Researcher: The target is a DUF4440 domain-containing protein from an unclassified Phenylobacterium: MRMIAELALAAALTSAAPSSDTGASAASRLAAAYAEGLKSASLDTLNSAFAPDGSFFSRDENGRLRRQSFSAALPTWVDGPDPTVRFDVQRIENPTDQLASVTGRLRMATRCYQDQLLLMRLASGWRIVAKTTEQIPCTEALPPRD

The starting design is a 74-residue minibinder: MTPLEQLVALLRFMARRRMPQEEADRIVEAFAKQFSPEQQRILRLSYKGYREYIEEYGASEETGVDTLEASMSP

Backbone model:
């Protein structure tokens, strides 16, 4: 039995499973790490998902833009576990092999948010590099059914 | 109150009293030491972010406290 398998093995070794590194698969994984980091209050889990020099954008009390680095913001998110945390992905976009985005809803014990996450393929891997958010009523944050 | 909420309250009190930074640094370090090592790490990083924001943007200390508190809403 001649080995077509030797050619298939060589082809498998030379094909760096690029489909496992798609922006869509990275977006799902990073959204899960975001939710898990909040749920377990793990700064290390959040740091694995967010670029430290990336930006968290919010509006101040006068409606002006406020920006913080994730290195400054992430520690403020982990002051206690919240086992009720869920993040429900509404949309993933992957317009290029270097760029992705996630739109989703974060449910926490007493506060719920509509999030937009921008993702980039960096030398360190895929990372969340920007986040905008708006607090929403938790009655609107229920996950969609399968 | 969570330790981070206590830090926000402490910083706001010190900002309103116009406490010198060197004294505020000492008070925050003493405050953090009453908590677990992981909570101390989180509190020190949060205070560092607060001081860096004030310096970077030339902000008042009270504006810095507002920014720290706003960041607590992921």
């Amino acid at each position: 039995m001649r080995m077509i398998a030797e050619l298939a093995l060589a082809a498998a070794l030379t094909s760096a499973a690029p489909s496992s590194d798609t922006g869509a698969s990275a977006a799902s994984r990073l959204a899960a790490a975001y939710a898990e980091g909040l749920k377990s209050a793990s700064l290390d889990t959040l740091n694995s998902a967010f670029a430290p020099d990336g930006s968290f954008f919010s509006r101040d009390e006068n409606g002006r833009l406020r920006r913080q680095s994730f290195s400054a913001a992430l520690p403020t998110w982990v002051d206690g576990p919240d086992p009720t945390v869920r993040f429900d992905v509404q949309r993933i976009e992957n317009p290029t092999d270097q760029l992705a985005s996630v739109t989703g809803r974060l449910r926490m014990a007493t506060r719920c948010y509509q999030d937009q996450l921008l993702l980039m393929r960096l030398a360190s891997g895929w990372r969340i590099v920007a986040k905008t958010t708006e607090q929403i009523p938790c009655t609107e944050a229920l996950p969609p059914r399968d | 109150m969570t330790p981070l909420e206590q830090l926000v309250a402490l910083l706001r009190f010190m900002a309103r009293r116009r406490m010198p930074q060197e004294e505020a640094d000492r008070i925050v370090e003493a405050f953090a030491k009453q908590f677990s090592p992981e909570q101390q790490r989180i509190l020190r990083l949060s205070y560092k972010g607060y001081r860096e924001y004030i310096e970077e943007y030339g902000a008042s200390e009270e504006t810095g406290v507002d920014t720290l508190e706003a960041s607590m809403s992921p």

What is the site like?

Modeller: It spans target helices, strands and loops, mixing nonpolar residues such as W77 and L106 with charged ones such as D44 and R111. All structures and shifts in binding discussed here are computed, not measured.

Researcher: What is expected from R to K at binder position 41, L to E at 45, S to Q at 46 and M to E at 72?

Modeller: Much weaker predicted binding, so the start remains the working design. In helix 3, R41 pairs with target D44 and L45 rests against target P75. The mutant has no reliable placement; putting charge against that proline may contribute.

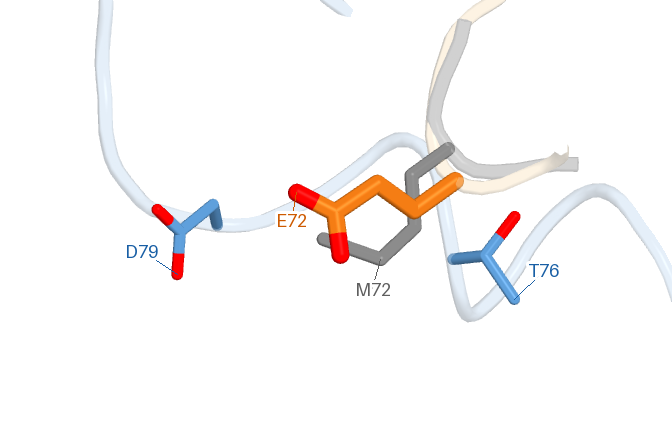
M to E at 72, old side chain gray and new orange, with target T76 and D79 in blue. In every panel, a dashed line is a polar contact in that particular model; the text counts only contacts that most of the models share.

Researcher: T to A at position 2: keep or toss?

Modeller: Toss; predicted binding worsens. Alanine in this loop still touches target D79 but lacks threonine's hydrogen bond to it. Binder T67 also loses contact with target Q68.

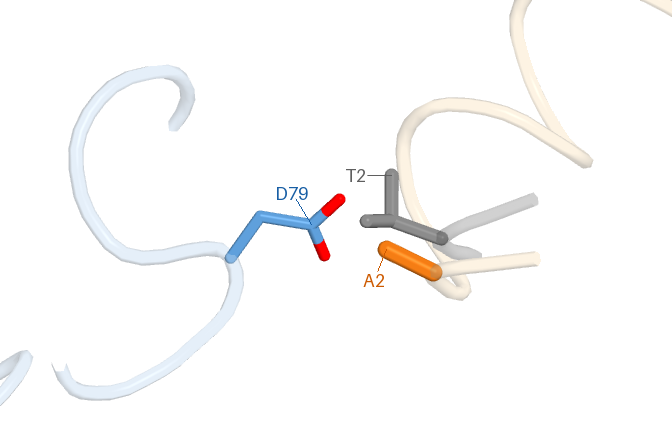
T to A at 2, with target D79.

Researcher: Does T to A at position 2 with R to E at 16 bind more strongly?

Modeller: No, it is predicted to bind far more weakly, with no dependable pose. R16, in helix 1, has no steady target contact, so contacts don't explain the larger drop.

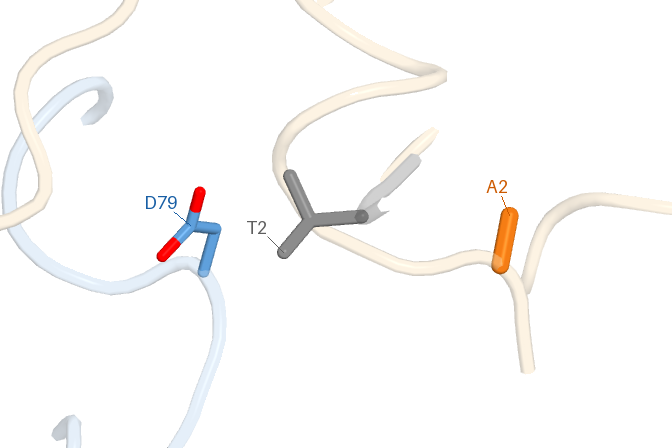
T to A at 2, overlaid on the earlier pose, with target D79.

Researcher: What is expected from Q to K at position 21 and T to N at 67?

Modeller: Improved predicted binding, making this the working design. In helix 4, T67 leans on target Q68, whereas N67 hydrogen-bonds to target R66, including through the backbone. Position 21 makes no steady contact, so asparagine is the likelier cause, though it isn't tested alone.

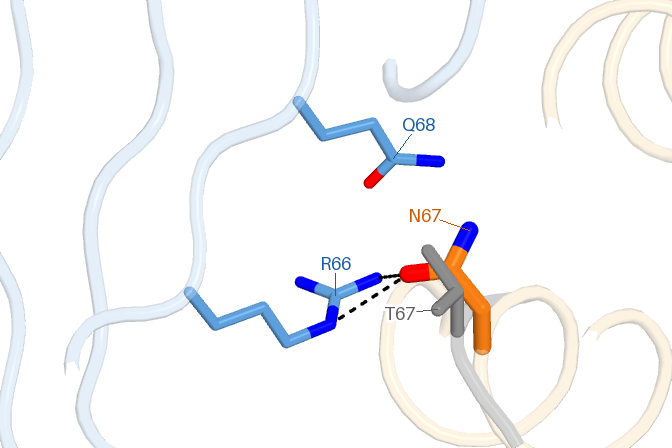
T to N at 67, with target R66 and Q68.

Researcher: Keep or toss R to Y at position 41, E to L at 56, S to Y at 71 and P to I at 74?

Modeller: Toss; modelled binding falls sharply, and placement becomes uncertain. The salt bridge to target D44 is forfeited, and tyrosine may be too bulky where binder S71 hydrogen-bonds to target T76 and W77.

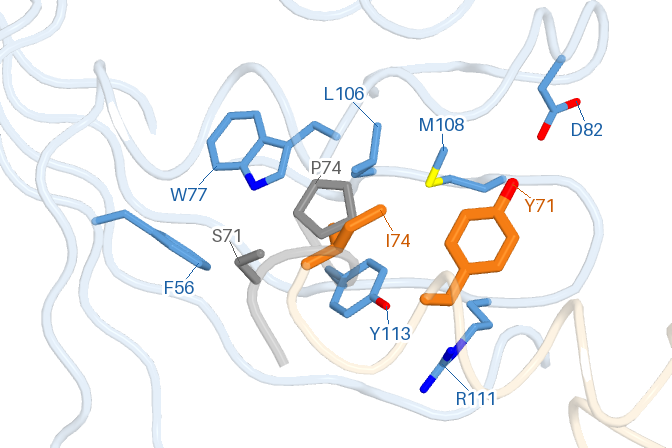
P to I at 74 and S to Y at 71, with target F56, W77 and Y113.

Researcher: Does T to A at position 2 strengthen the current working design?

Modeller: Yes, predicted binding is stronger, and the change stays. A2 only grazes target D79, while binder E5 gains a backbone hydrogen bond to it. That may offset threonine's lost bond. The same change hurts the starting design, so context appears to matter.

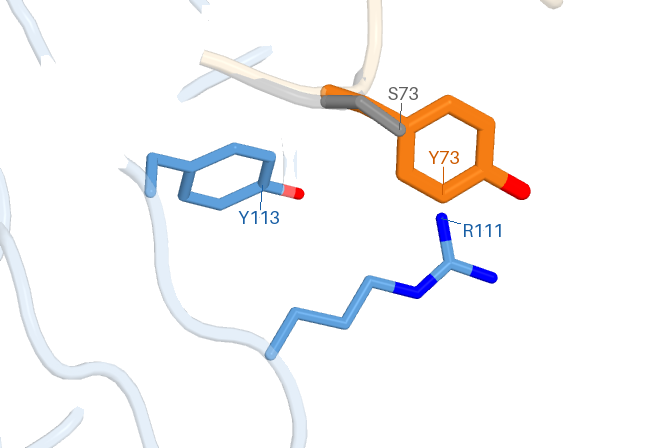
S to Y at 73, with target R111 and Y113.

Researcher: Set that change aside for a moment. Against the earlier working design, still carrying T2, what is expected from L to I at position 4, E to D at 38, L to F at 68 and S to Y at 73?

Modeller: Weaker predicted binding, so those four are dropped. Binder Y73 lies against target R111 and Y113 but loses serine's hydrogen bond to R111. Binder N67 and S71 also lose hydrogen bonding, so the cause is unclear. We continue with A2.

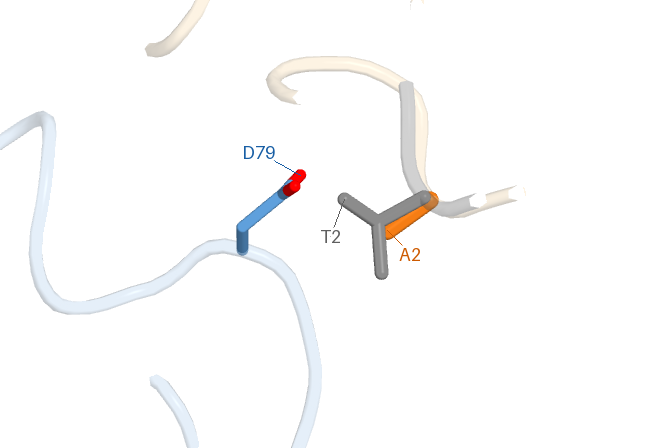
T to A at 2, with target D79.

Researcher: Keep or toss E to K at position 38, L to E at 45, S to T at 46 and M to Y at 72?

Modeller: Toss; predicted binding is far worse, with no settled pose. Of the replaced residues, only L45 makes substantial contact, with target P75, which again casts suspicion on glutamate there.

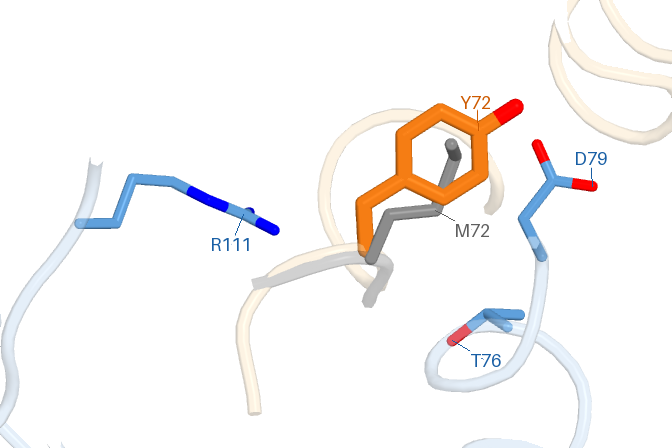
M to Y at 72, with target T76, D79 and R111.

Researcher: Is binding stronger with A to V at position 32, S to T at 36, T to E at 63 and S to D at 73?

Modeller: Yes, by prediction, and this becomes the working design. In the binder's tail, D73 retains serine's packing against target Y113, adding a hydrogen bond to it and a salt bridge to target R111. The other positions lack steady contacts, so charge pairing is a plausible, unisolated explanation.

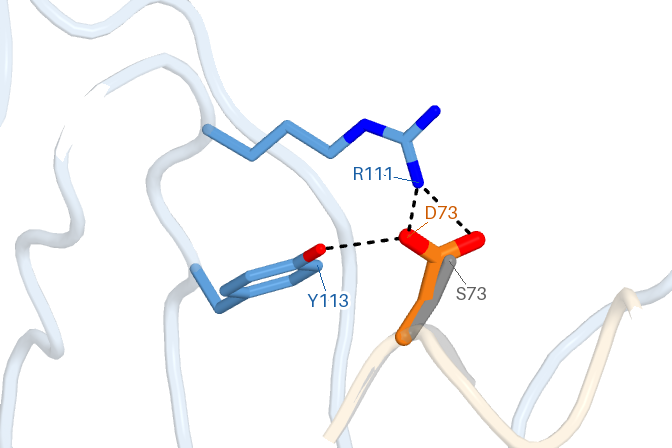
S to D at 73, with target R111 and Y113.

Researcher: What is expected from P to E at position 74?

Modeller: Greatly impaired predicted binding. The terminal proline nestles among target L38, W77, L106, M108 and Y113. Glutamate bonds to target Y34 and K131 but loses L38 and M108 and approaches negative D115. Lost packing and repulsion probably outweigh the gains.

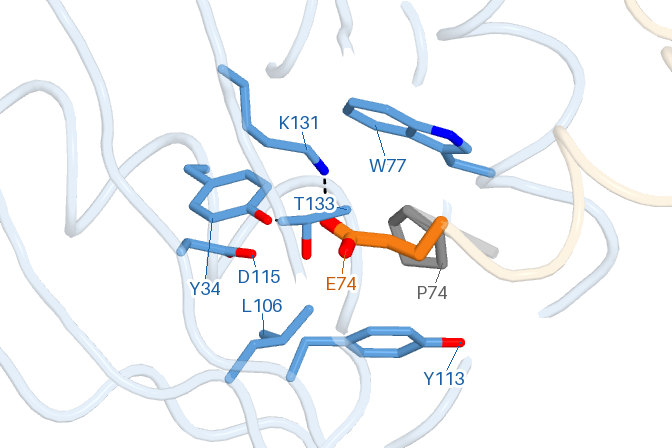
P to E at 74, with target Y34, D115 and K131.

Researcher: E to K at position 38 and P to R at 74: keep or toss?

Modeller: Toss; computed binding drops steeply, although binder K38 and R74 hydrogen-bond to the target backbone at A41 and W77, respectively. Binder E5 and D73 lose hydrogen bonds, and the largely nonpolar pocket may accommodate charge poorly.

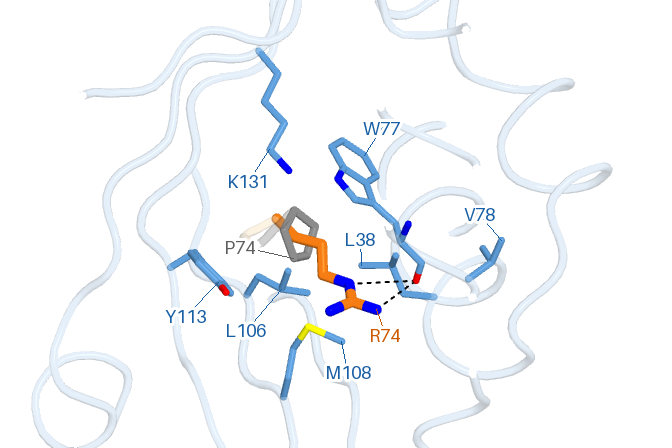
P to R at 74, with target W77, M108 and Y113.

Researcher: Is binding stronger with A to K at position 2, E to K at 5, N to E at 67 and P to I at 74?

Modeller: No, it is predicted to weaken. Binder I74 fills the pocket and E67 trades hydrogen bonds for a salt bridge with target R66, while binder D73 loses packing against target Y113. These contacts single out no culprit.

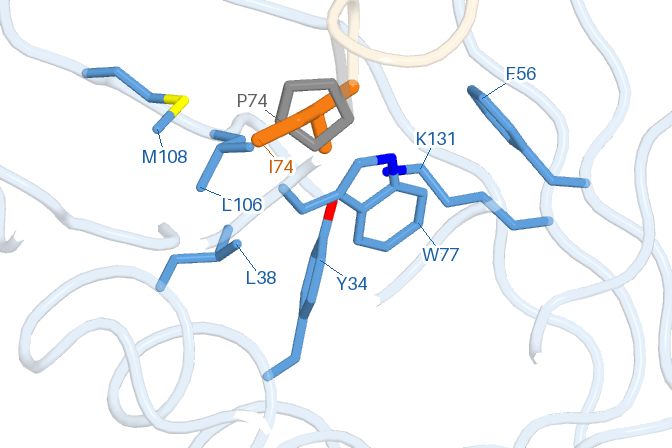
P to I at 74, with target Y34, L38 and W77.

Researcher: What is expected from Y to R at position 57, S to V at 71, M to F at 72 and D to T at 73?

Modeller: Much poorer predicted binding, without a trustworthy pose. Valine lacks serine's hydroxyl for target T76, and threonine lacks aspartate's charge for target R111; both losses could matter.

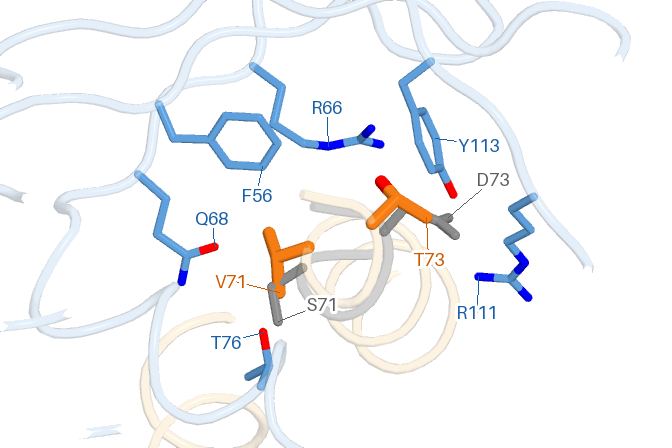
S to V at 71 and D to T at 73, with target T76, R111 and Y113.

Researcher: Keep or toss A to N at position 2, R to V at 41, A to Q at 70 and M to A at 72?

Modeller: Toss; expected binding is far weaker, and the mutant cannot be placed reliably. Valine cannot form a salt bridge with target D44, and glutamine might crowd target R66, where binder A70 fits.

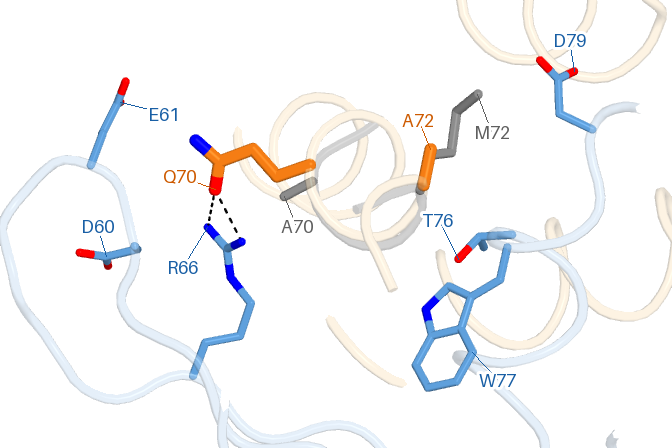
A to Q at 70 and M to A at 72, with target R66, T76 and W77.

Researcher: Do S to D at position 46 and D to K at 73 strengthen binding?

Modeller: No, the prediction is much weaker, with no clear pose. Lysine would put positive charge beside target R111, suggesting repulsion, though the new charge near target P75 could also hurt.

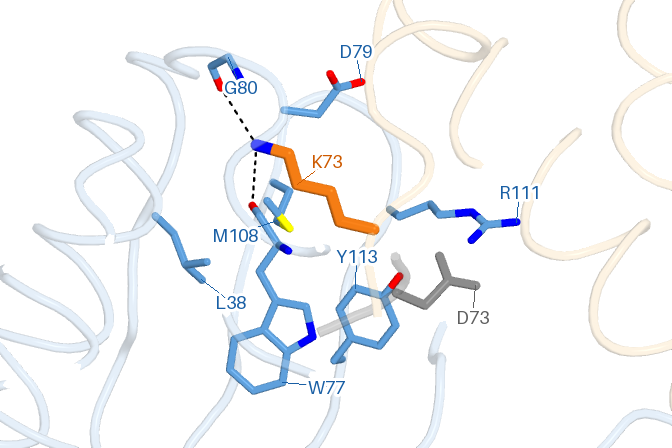
D to K at 73, with target R111 and Y113.

Researcher: What is expected from E to Y at position 38, R to N at 41, I to V at 42 and N to H at 67?

Modeller: Impaired predicted binding. Binder Y38 gains a hydrogen bond to target A41, but the salt bridge to target D44 disappears, and the shorter V42 loses target L43. Binder H67 retains only the backbone hydrogen bond to target R66, alongside new packing. The losses may add up.

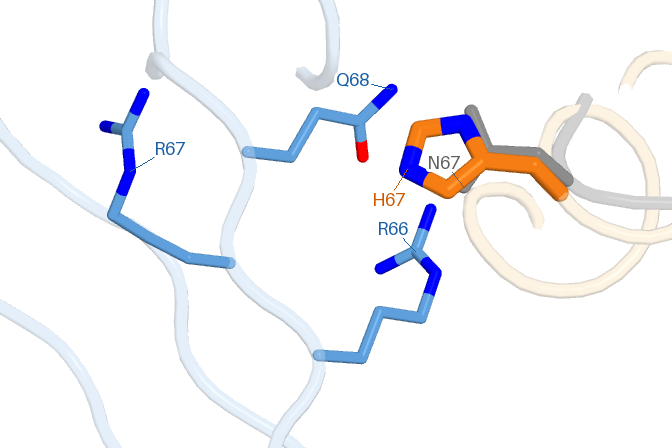
N to H at 67, with target R66, R67 and Q68.

Researcher: D to T at position 73 alone: keep or toss?

Modeller: Toss; predicted binding worsens. Threonine still touches target Y113 but loses the hydrogen bond to it and the salt bridge to target R111, supporting a contribution from aspartate itself.

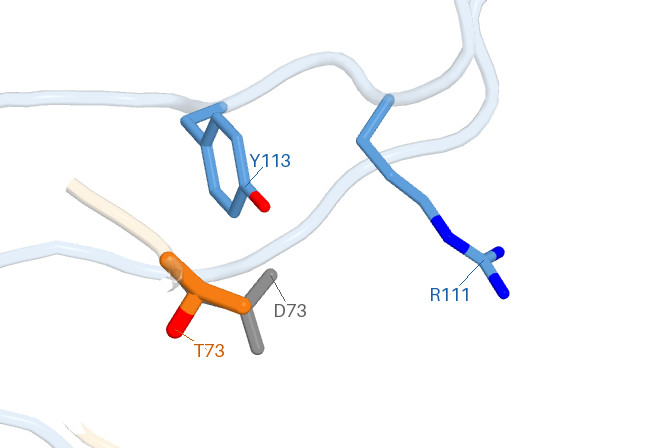
D to T at 73, with target R111 and Y113.

Researcher: Which design is best overall?

Modeller: The one carrying A2, K21, V32, T36, E63, N67 and D73, predicted to bind far better than the start, with a confidently modelled interface: MAPLEQLVALLRFMARRRMPKEEADRIVEAFVKQFTPEQQRILRLSYKGYREYIEEYGASEEEGVDNLEASMDP

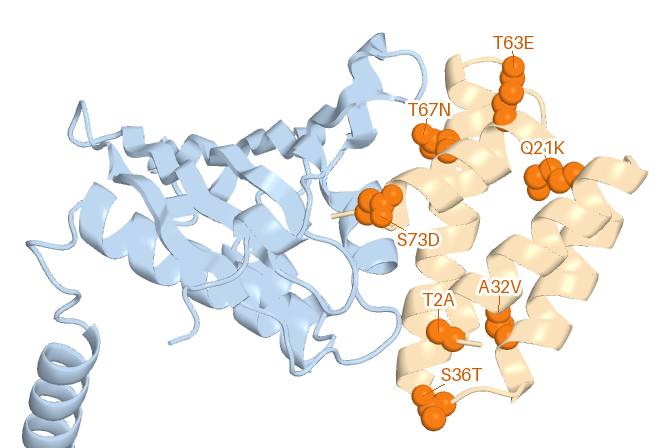
The final complex, target pale blue and binder pale orange, with changed side chains as orange spheres.

Researcher: What does this target want from a binder?

Modeller: The predictions most clearly favor aspartate at binder position 73, facing target R111 and Y113, and proline at 74 in the nonpolar pocket. Evidence from combined changes suggests asparagine at 67 and small alanine at 70 for target R66, and serine at 71 for target T76. In helix 3, it suggests arginine at 41 for target D44, with nonpolar side chains at 42 and 45 for target L43, V78 and P75. Binder L4 and E5 hold target D79 through backbone hydrogen bonds.

The predictions disfavor charge at 74 and losing the negative charge at 73. Less certainly, they disfavor glutamate at 45 and extra bulk at 70 or 71.